A binder for this site on 50S ribosomal protein L25, from a Gemmatimonadota bacterium, had to deal with mixed chemistry: strands and a helix that placed charged side chains right beside hydrophobic ones. Covering the nonpolar surface risked stripping water from the charges next door.

The target sequence was MTMEAKIDLETRTGSGKGGARRLRRTGRVPGVIYGGGGDNVLVSMQARETANLLRAVPVKETVFELSVDGGEVEHARIREVQVHPYRPELIHVDFLRVQPDAAGDD

The starting nanobody was QVQLVESGGGLVQPGRSLRLSCAASGYTVSSLPNAWYRQAPGKQRELVASISVSGSTKYADSVKGRFTISRDNGKNTVYLQMNSLKPEDTAVYYCNVANNRYWGQGTQVTVSS

In silico complex, binder last:
Amino acid sequence: MTMEAKIDLETRTGSGKGGARRLRRTGRVPGVIYGGGGDNVLVSMQARETANLLRAVPVKETVFELSVDGGEVEHARIREVQVHPYRPELIHVDFLRVQPDAAGDD
Amino acid sequence: QVQLVESGGGLVQPGRSLRLSCAASGYTVSSLPNAWYRQAPGKQRELVASISVSGSTKYADSVKGRFTISRDNGKNTVYLQMNSLKPEDTAVYYCNVANNRYWGQGTQVTVSS
Repeated sequence: MTMEAKIDLETRTGSGKGGARRLRRTGRVPGVIYGGGGDNVLVSMQARETANLLRAVPVKETVFELSVDGGEVEHARIREVQVHPYRPELIHVDFLRVQPDAAGDD
Repeated sequence: QVQLVESGGGLVQPGRSLRLSCAASGYTVSSLPNAWYRQAPGKQRELVASISVSGSTKYADSVKGRFTISRDNGKNTVYLQMNSLKPEDTAVYYCNVANNRYWGQGTQVTVSS
């Protein structure tokens, strides 16, 4: 029923075109965690592993467990995935915080 | 590209043990539930053991108490420890990730005297 999936995230500083380009050169993809009454958190994730994970799950129906800097797991849905128009590359991922019980929606 | 490579299978006598390994690349073994399935000749593939993201395990009744699934995140590898093997355990064993999305090539386990 509910798919379990965990993504290891790292906090990041800086945004904009230069910051995103540097991240992608190191094999990482920028993202943001927002909602749930908490602050927005700028994050990054491993590009190859995340792309393969997202191909493995029904993304719109999955509540992801997010581990930021090795911390306690938070729960989120992916609200938007920006992908390269010509290559299967992730550009940016938006995570919306949810309550664990809300993840039970089918 | 995700790759799952099983190893550790072989021909063993009843009562002996084997440890199967599933080395993963292209994904992190702790990110998704992992499972071992097996398929005996002429039968459908069946779930043997699974381990959730949180580490909770489940086993088929036929292997409970004899088989243990585990993973080593440092080696990005999932294991199936198979003790007290029986001829009924003869099958090709498959490593699986994410509800049947990624599969290994399988490793043969034959339990025979």

All structures and outcomes here were computed, and none was confirmed by experiment. Numbering runs sequentially along each chain, without an antibody scheme. Mutations were always in the nanobody, and each variant was built on and compared with the reference, the best design up to that point.

Gly26Arg + Thr28Ile + Ala98Asp ranked worse than the starting design. In CDR1, the backbone of Gly26 had hydrogen-bonded to target Asn52, while Thr28 had grazed target Gln46 and Glu49. In CDR3, Ala98 had brushed target Ala56. The variant could not be placed reliably, so blame could not be assigned.

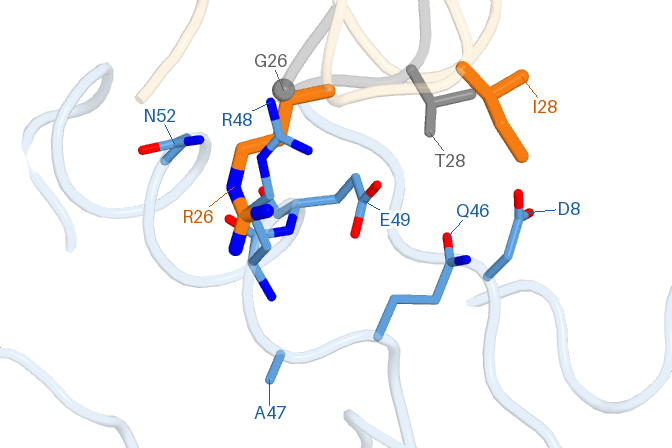
Gly26Arg and Thr28Ile, laid onto the earlier pose near target Glu49 and Asn52, with old side chains gray, new ones orange and target residues blue. Each close-up shows one of several predicted models, with close polar atoms joined by dashes; some don't hold up in repeat predictions, and the text doesn't count them.

With Tyr27Phe + Val53Pro + Arg101Lys, computed binding went down, and the pose was uncertain. Tyr27 had only skimmed target Glu49, but Arg101 had hydrogen-bonded to the backbone of target Arg55. Val53, in CDR2, had rested against target Glu4 and Lys6, with a backbone hydrogen bond to Glu4. Proline lacks an amide hydrogen and restricts the backbone, which may have contributed.

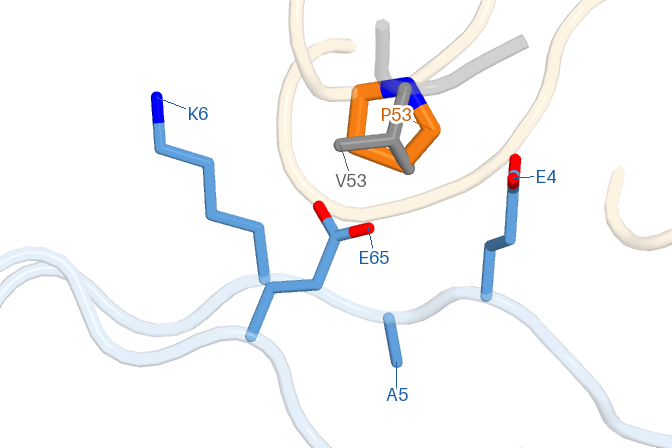
Val53Pro beside target Glu4, Ala5 and Lys6.

Ser31Leu was predicted to stabilize the complex greatly, and it became the reference. This CDR1 serine had hydrogen-bonded to the backbone of target Lys6 through both its main chain and its hydroxyl. Leucine kept the main-chain bond and nestled against target Lys6, Glu49 and Leu53. Even charged side chains have nonpolar stems, and covering these probably helped. Binder Thr28 also gained a hydrogen bond and packing with Glu49, while Val2 and Gly26 loosened their hold on target Asn52.

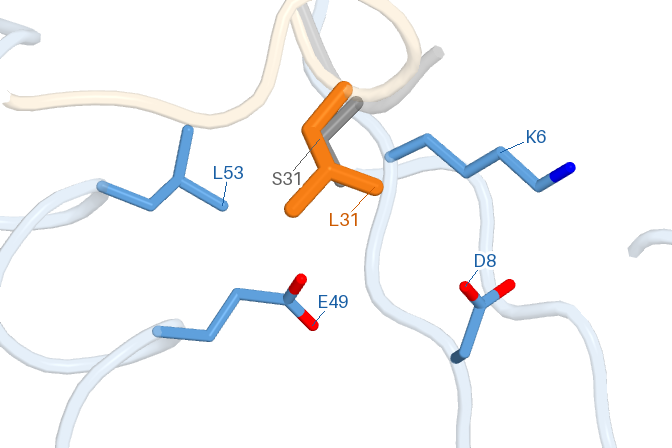
Ser31Leu among target Lys6, Glu49 and Leu53.

Asn99Arg left computed binding essentially unchanged and was set aside. Like the asparagine, this CDR3 arginine only brushed target Thr2 and Met3, and its charge found no partner.

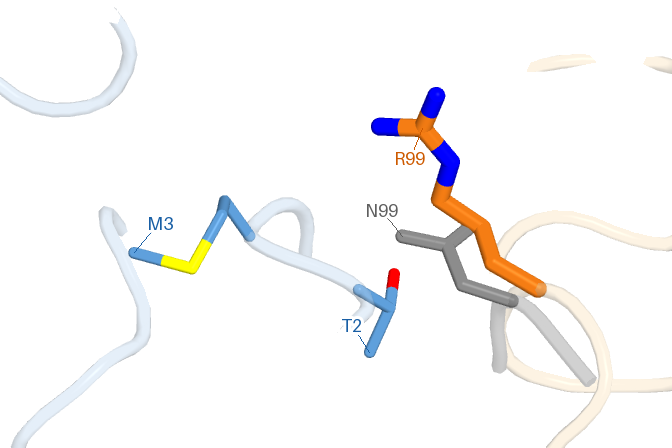
Asn99Arg near target Thr2 and Met3.

The modelled interface deteriorated sharply with Ser30Asp + Leu31Val + Arg101Gln. Ser30 had been marginal, but Leu31 had been well packed, and Arg101 by then lay against target Met3 and Pro58, hydrogen-bonded to the Ala56 backbone. Shortening either could have been costly, though no trustworthy pose emerged to show it.

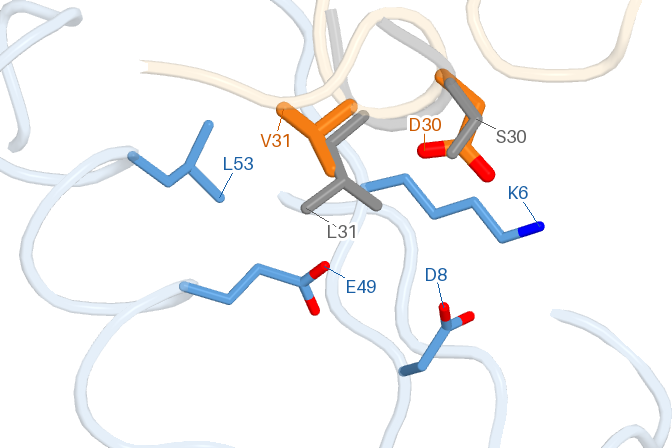
Leu31Val and Ser30Asp, laid onto the earlier pose near target Lys6, Glu49 and Leu53.

Ser54His + Asn99Ile + Arg101Met ranked worse. In CDR2, histidine turned a glancing contact with target Glu65 into packing and a hydrogen bond. However, Ile99 found no lasting contact, and binder Val53 came away from target Ala5. Met101 still covered target Met3 and Pro58 but lacked arginine's hydrogen bond to Ala56. These losses apparently outweighed the gain.

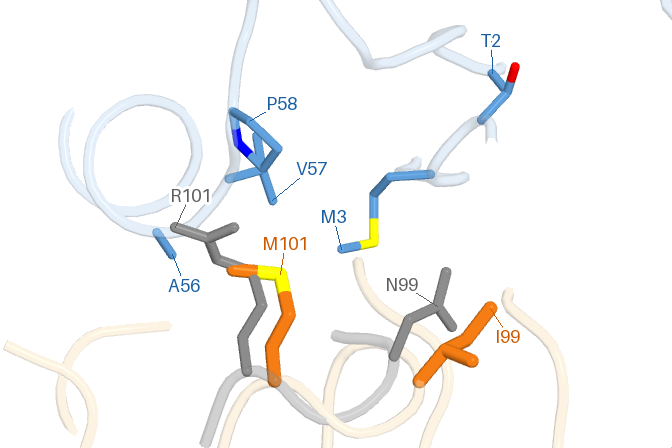
Arg101Met and Asn99Ile near target Met3, Ala56 and Pro58.

With Ser52Asp + Asn99Arg + Asn100Gly, computed binding went up, and all three were carried forward. Arg99 now formed a salt bridge with target Glu4. Since arginine alone had made no difference, its companions may have helped position it, perhaps through the flexibility of Gly100, which itself had no steady target contact. In CDR2, Asp52 brought a negative charge close to Glu4 where serine had been unengaged, so its own contribution was unclear.

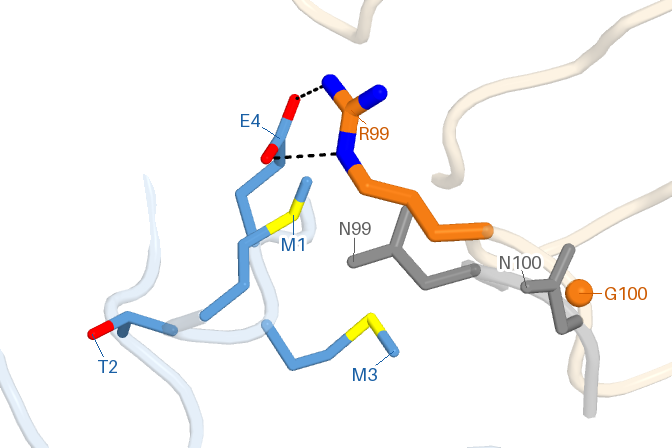
Asn99Arg and Asn100Gly beside target Met3 and Glu4.

Leu31Tyr + Ala98Ile + Tyr102Ser was predicted to destabilize the complex severely, and its placement was unreliable. Leu31 had sat against target Leu53, and Ala98 against target Met3, so larger residues may have crowded either spot. Serine also removed the CDR3 ring that had covered target Ala56 at a position hydrogen-bonded to its backbone.

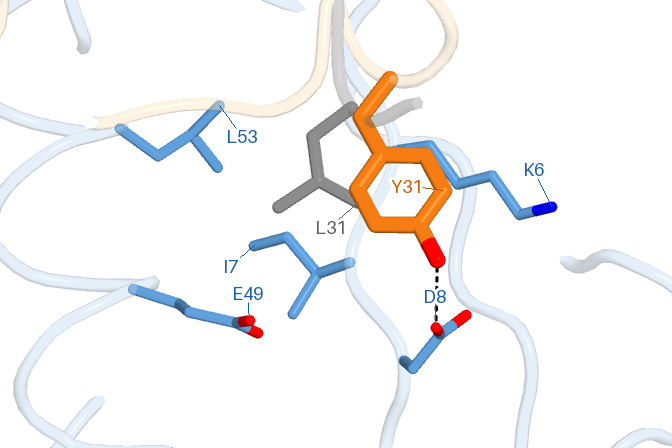
Leu31Tyr among target Lys6, Glu49 and Leu53.

Gly26Ser ranked worse. Both residues merely grazed target Asn52, so the contacts did not explain the result. Glycine may have allowed a backbone shape that suited the start of CDR1.

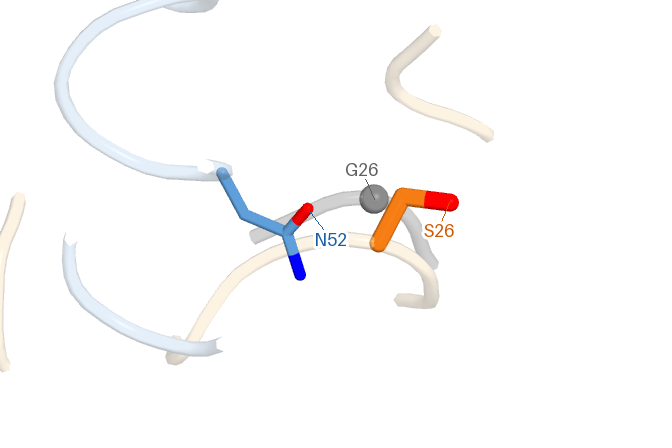
Gly26Ser beside target Asn52.

Asp52Tyr sent computed binding steeply down, leaving no dependable pose. It removed the like charge near target Glu4, which might have seemed helpful. Since both serine and aspartate had been accommodated here, the bulk of the ring was a plausible cause.

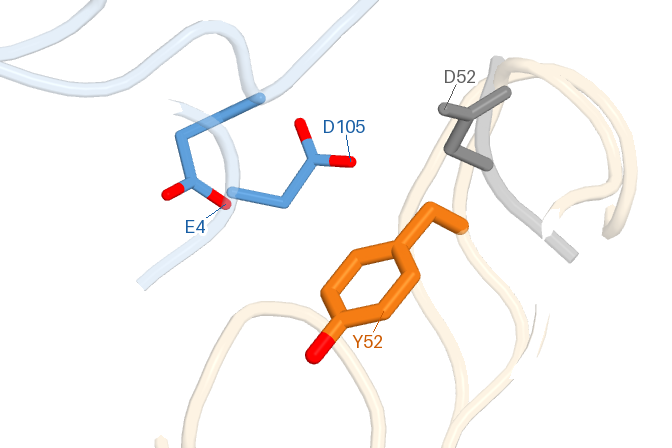
Asp52Tyr near target Glu4 and Asp105.

With Leu31Val + Ser54Lys + Tyr102Phe, the modelled interface deteriorated markedly. Lys54 gained a salt bridge with target Glu65, but Val31 held only target Lys6, falling short of Glu49 and Leu53. Binder Thr28 also lost its packing against Glu49. Phe102 still covered target Ala56 but, without a hydroxyl, no longer hydrogen-bonded to it. The new ion pair, probably exposed to water, did not appear to compensate.

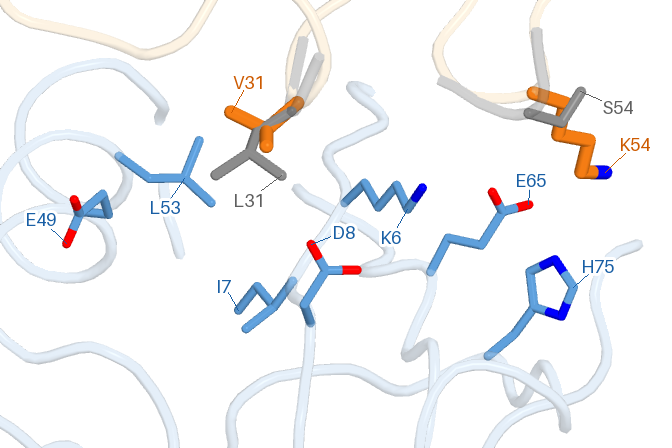
Leu31Val and Ser54Lys with target Lys6, Glu49, Leu53 and Glu65.

The reversion Leu31Ser ranked worse. Serine restored its side-chain hydrogen bond to the target Lys6 backbone and still touched target Leu53, but it gave up packing against Lys6 and Glu49. Binder Thr28 lost its grip on Glu49 too, mirroring the earlier gain and suggesting that leucine helped seat its neighbor.

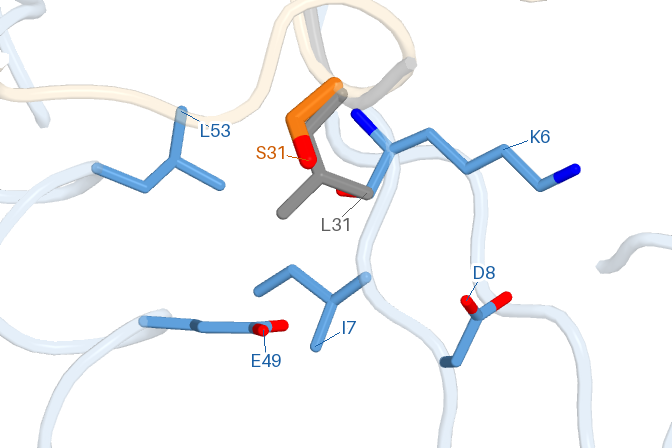
Leu31Ser among target Lys6, Glu49 and Leu53.

The modelled interface improved with Asn34His, which joined the reference. Neither residue at this CDR1 position made a persistent contact with the target, yet binder Arg99 now lay against target Met3. The effect was probably indirect, perhaps through support for CDR3.

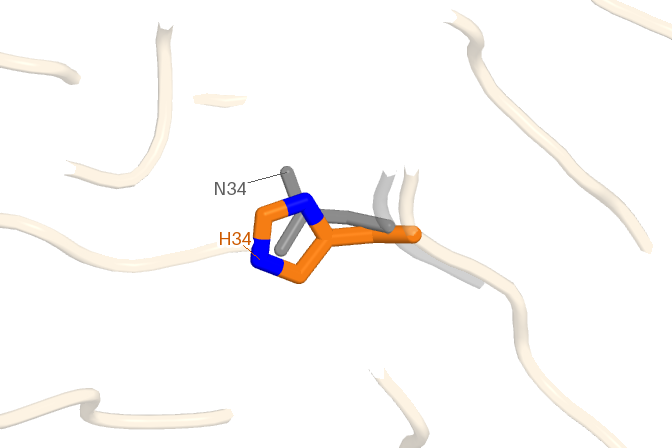
Asn34His, with no target residue close enough to be drawn.

Leu32Met was predicted to destabilize the complex strongly. This CDR1 leucine had fitted against target Ala5 and Leu53, spanning strand and helix, and the variant had no reliable placement. Methionine is also hydrophobic, but it is unbranched and more flexible, so shape seemed to matter here.

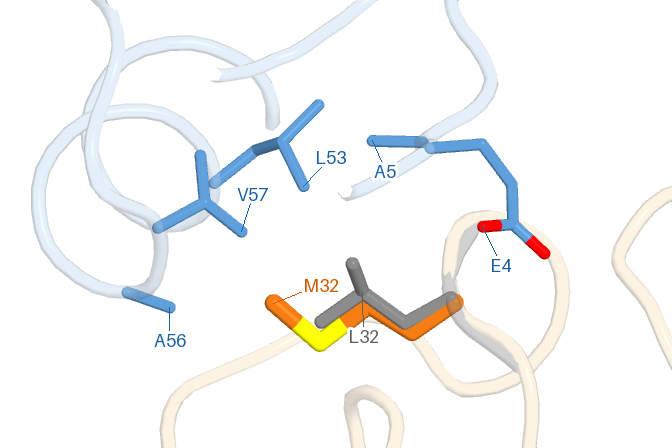
Leu32Met, laid onto the earlier pose near target Ala5 and Leu53.

Tyr102Gly ranked far worse. Glycine lost both the packing against target Ala56 and the hydrogen bond to its backbone, and a new contact between binder Arg101 and target Val57 did not make up the difference. As a lone mutation, it showed that tyrosine mattered, though added backbone flexibility may have contributed.

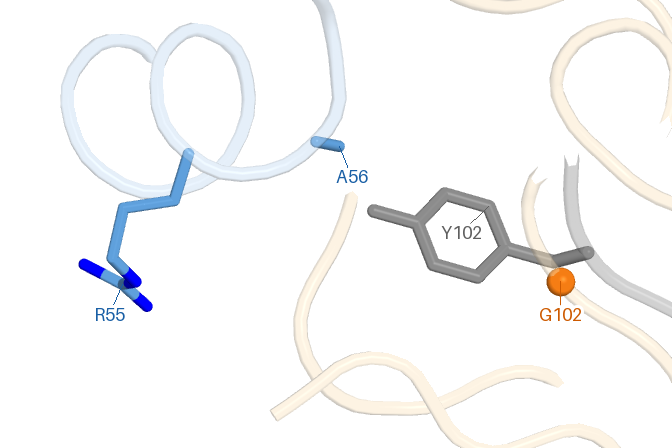
Tyr102Gly beside target Arg55 and Ala56.

Computed binding went far down with Gly26Asn + Thr28Asp + Arg99Asn, and the pose was unresolved. Gly26 had hardly met the target, but Thr28 had hydrogen-bonded to target Glu49, which aspartate would tend to repel. Asparagine removed the charge that Arg99 had paired with target Glu4 and shortened the chain that had covered Met3. These effects could not be separated.

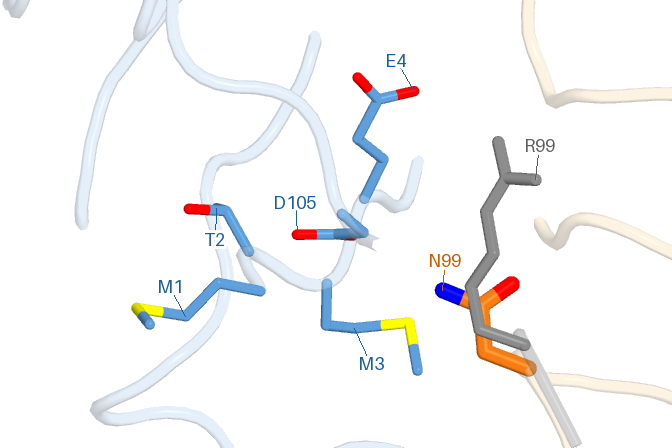
Arg99Asn near target Met3 and Glu4.

Leu31Thr + Leu32Asn + Tyr102Thr ranked far worse, again without a credible pose. Smaller polar residues replaced the leucines that had covered target Leu53 and the tyrosine that had covered target Ala56. Lost nonpolar packing was a likely reason, consistent with the single mutations at these positions.

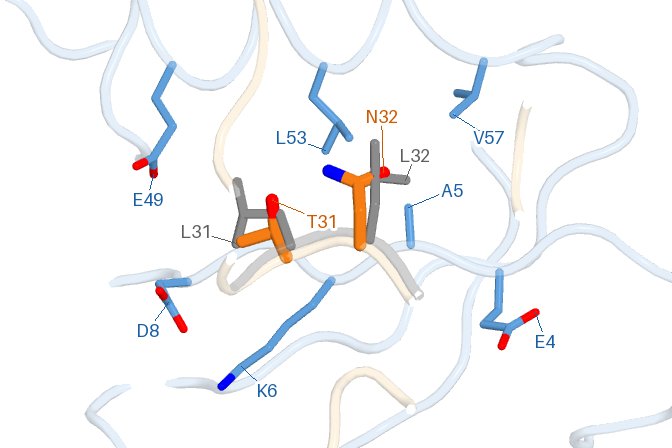
Leu31Thr and Leu32Asn, laid onto the earlier pose near target Ala5, Lys6 and Leu53.

The best design overall carried Ser31Leu + Asn34His + Ser52Asp + Asn99Arg + Asn100Gly. It ranked far better than the start, and its interface was predicted with confidence.

Its sequence was QVQLVESGGGLVQPGRSLRLSCAASGYTVSLLPHAWYRQAPGKQRELVASIDVSGSTKYADSVKGRFTISRDNGKNTVYLQMNSLKPEDTAVYYCNVARGRYWGQGTQVTVSS

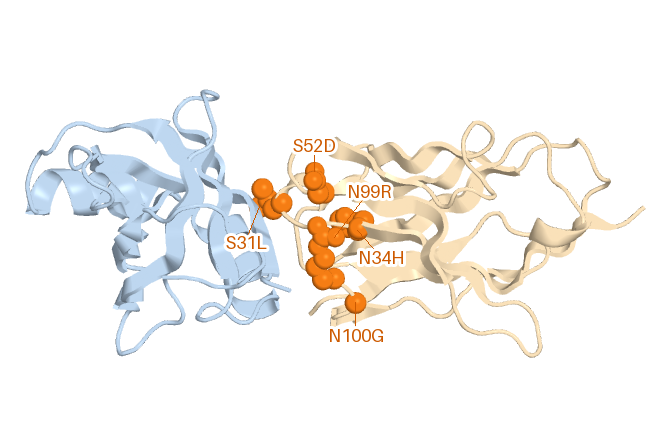
The final complex, with the target pale blue, the binder pale orange and side chains differing from the start as orange spheres.

What the predictions favored, above all, was well-fitted nonpolar packing around target Leu53. That meant leucine at binder position 31, with its backbone bonded to target Lys6, and leucine at 32, reaching target Ala5. Binder Pro33 and Val53 extended the packing along the target strand, and Tyr102 supplied a ring and a hydrogen bond at target Ala56.

Around this core, the best models paired binder Thr28 with target Glu49 and rested Ala98 on target Met3 and Arg101 on target Pro58. They used Arg99 against target Glu4, in the company of Asp52 and Gly100, with His34 apparently helping indirectly. The predictions argued against serine at binder position 26 or 31, methionine at 32, tyrosine at 52 and glycine at 102. New polar contacts with target Glu65 did not rescue variants that gave up packing and hydrogen bonds elsewhere.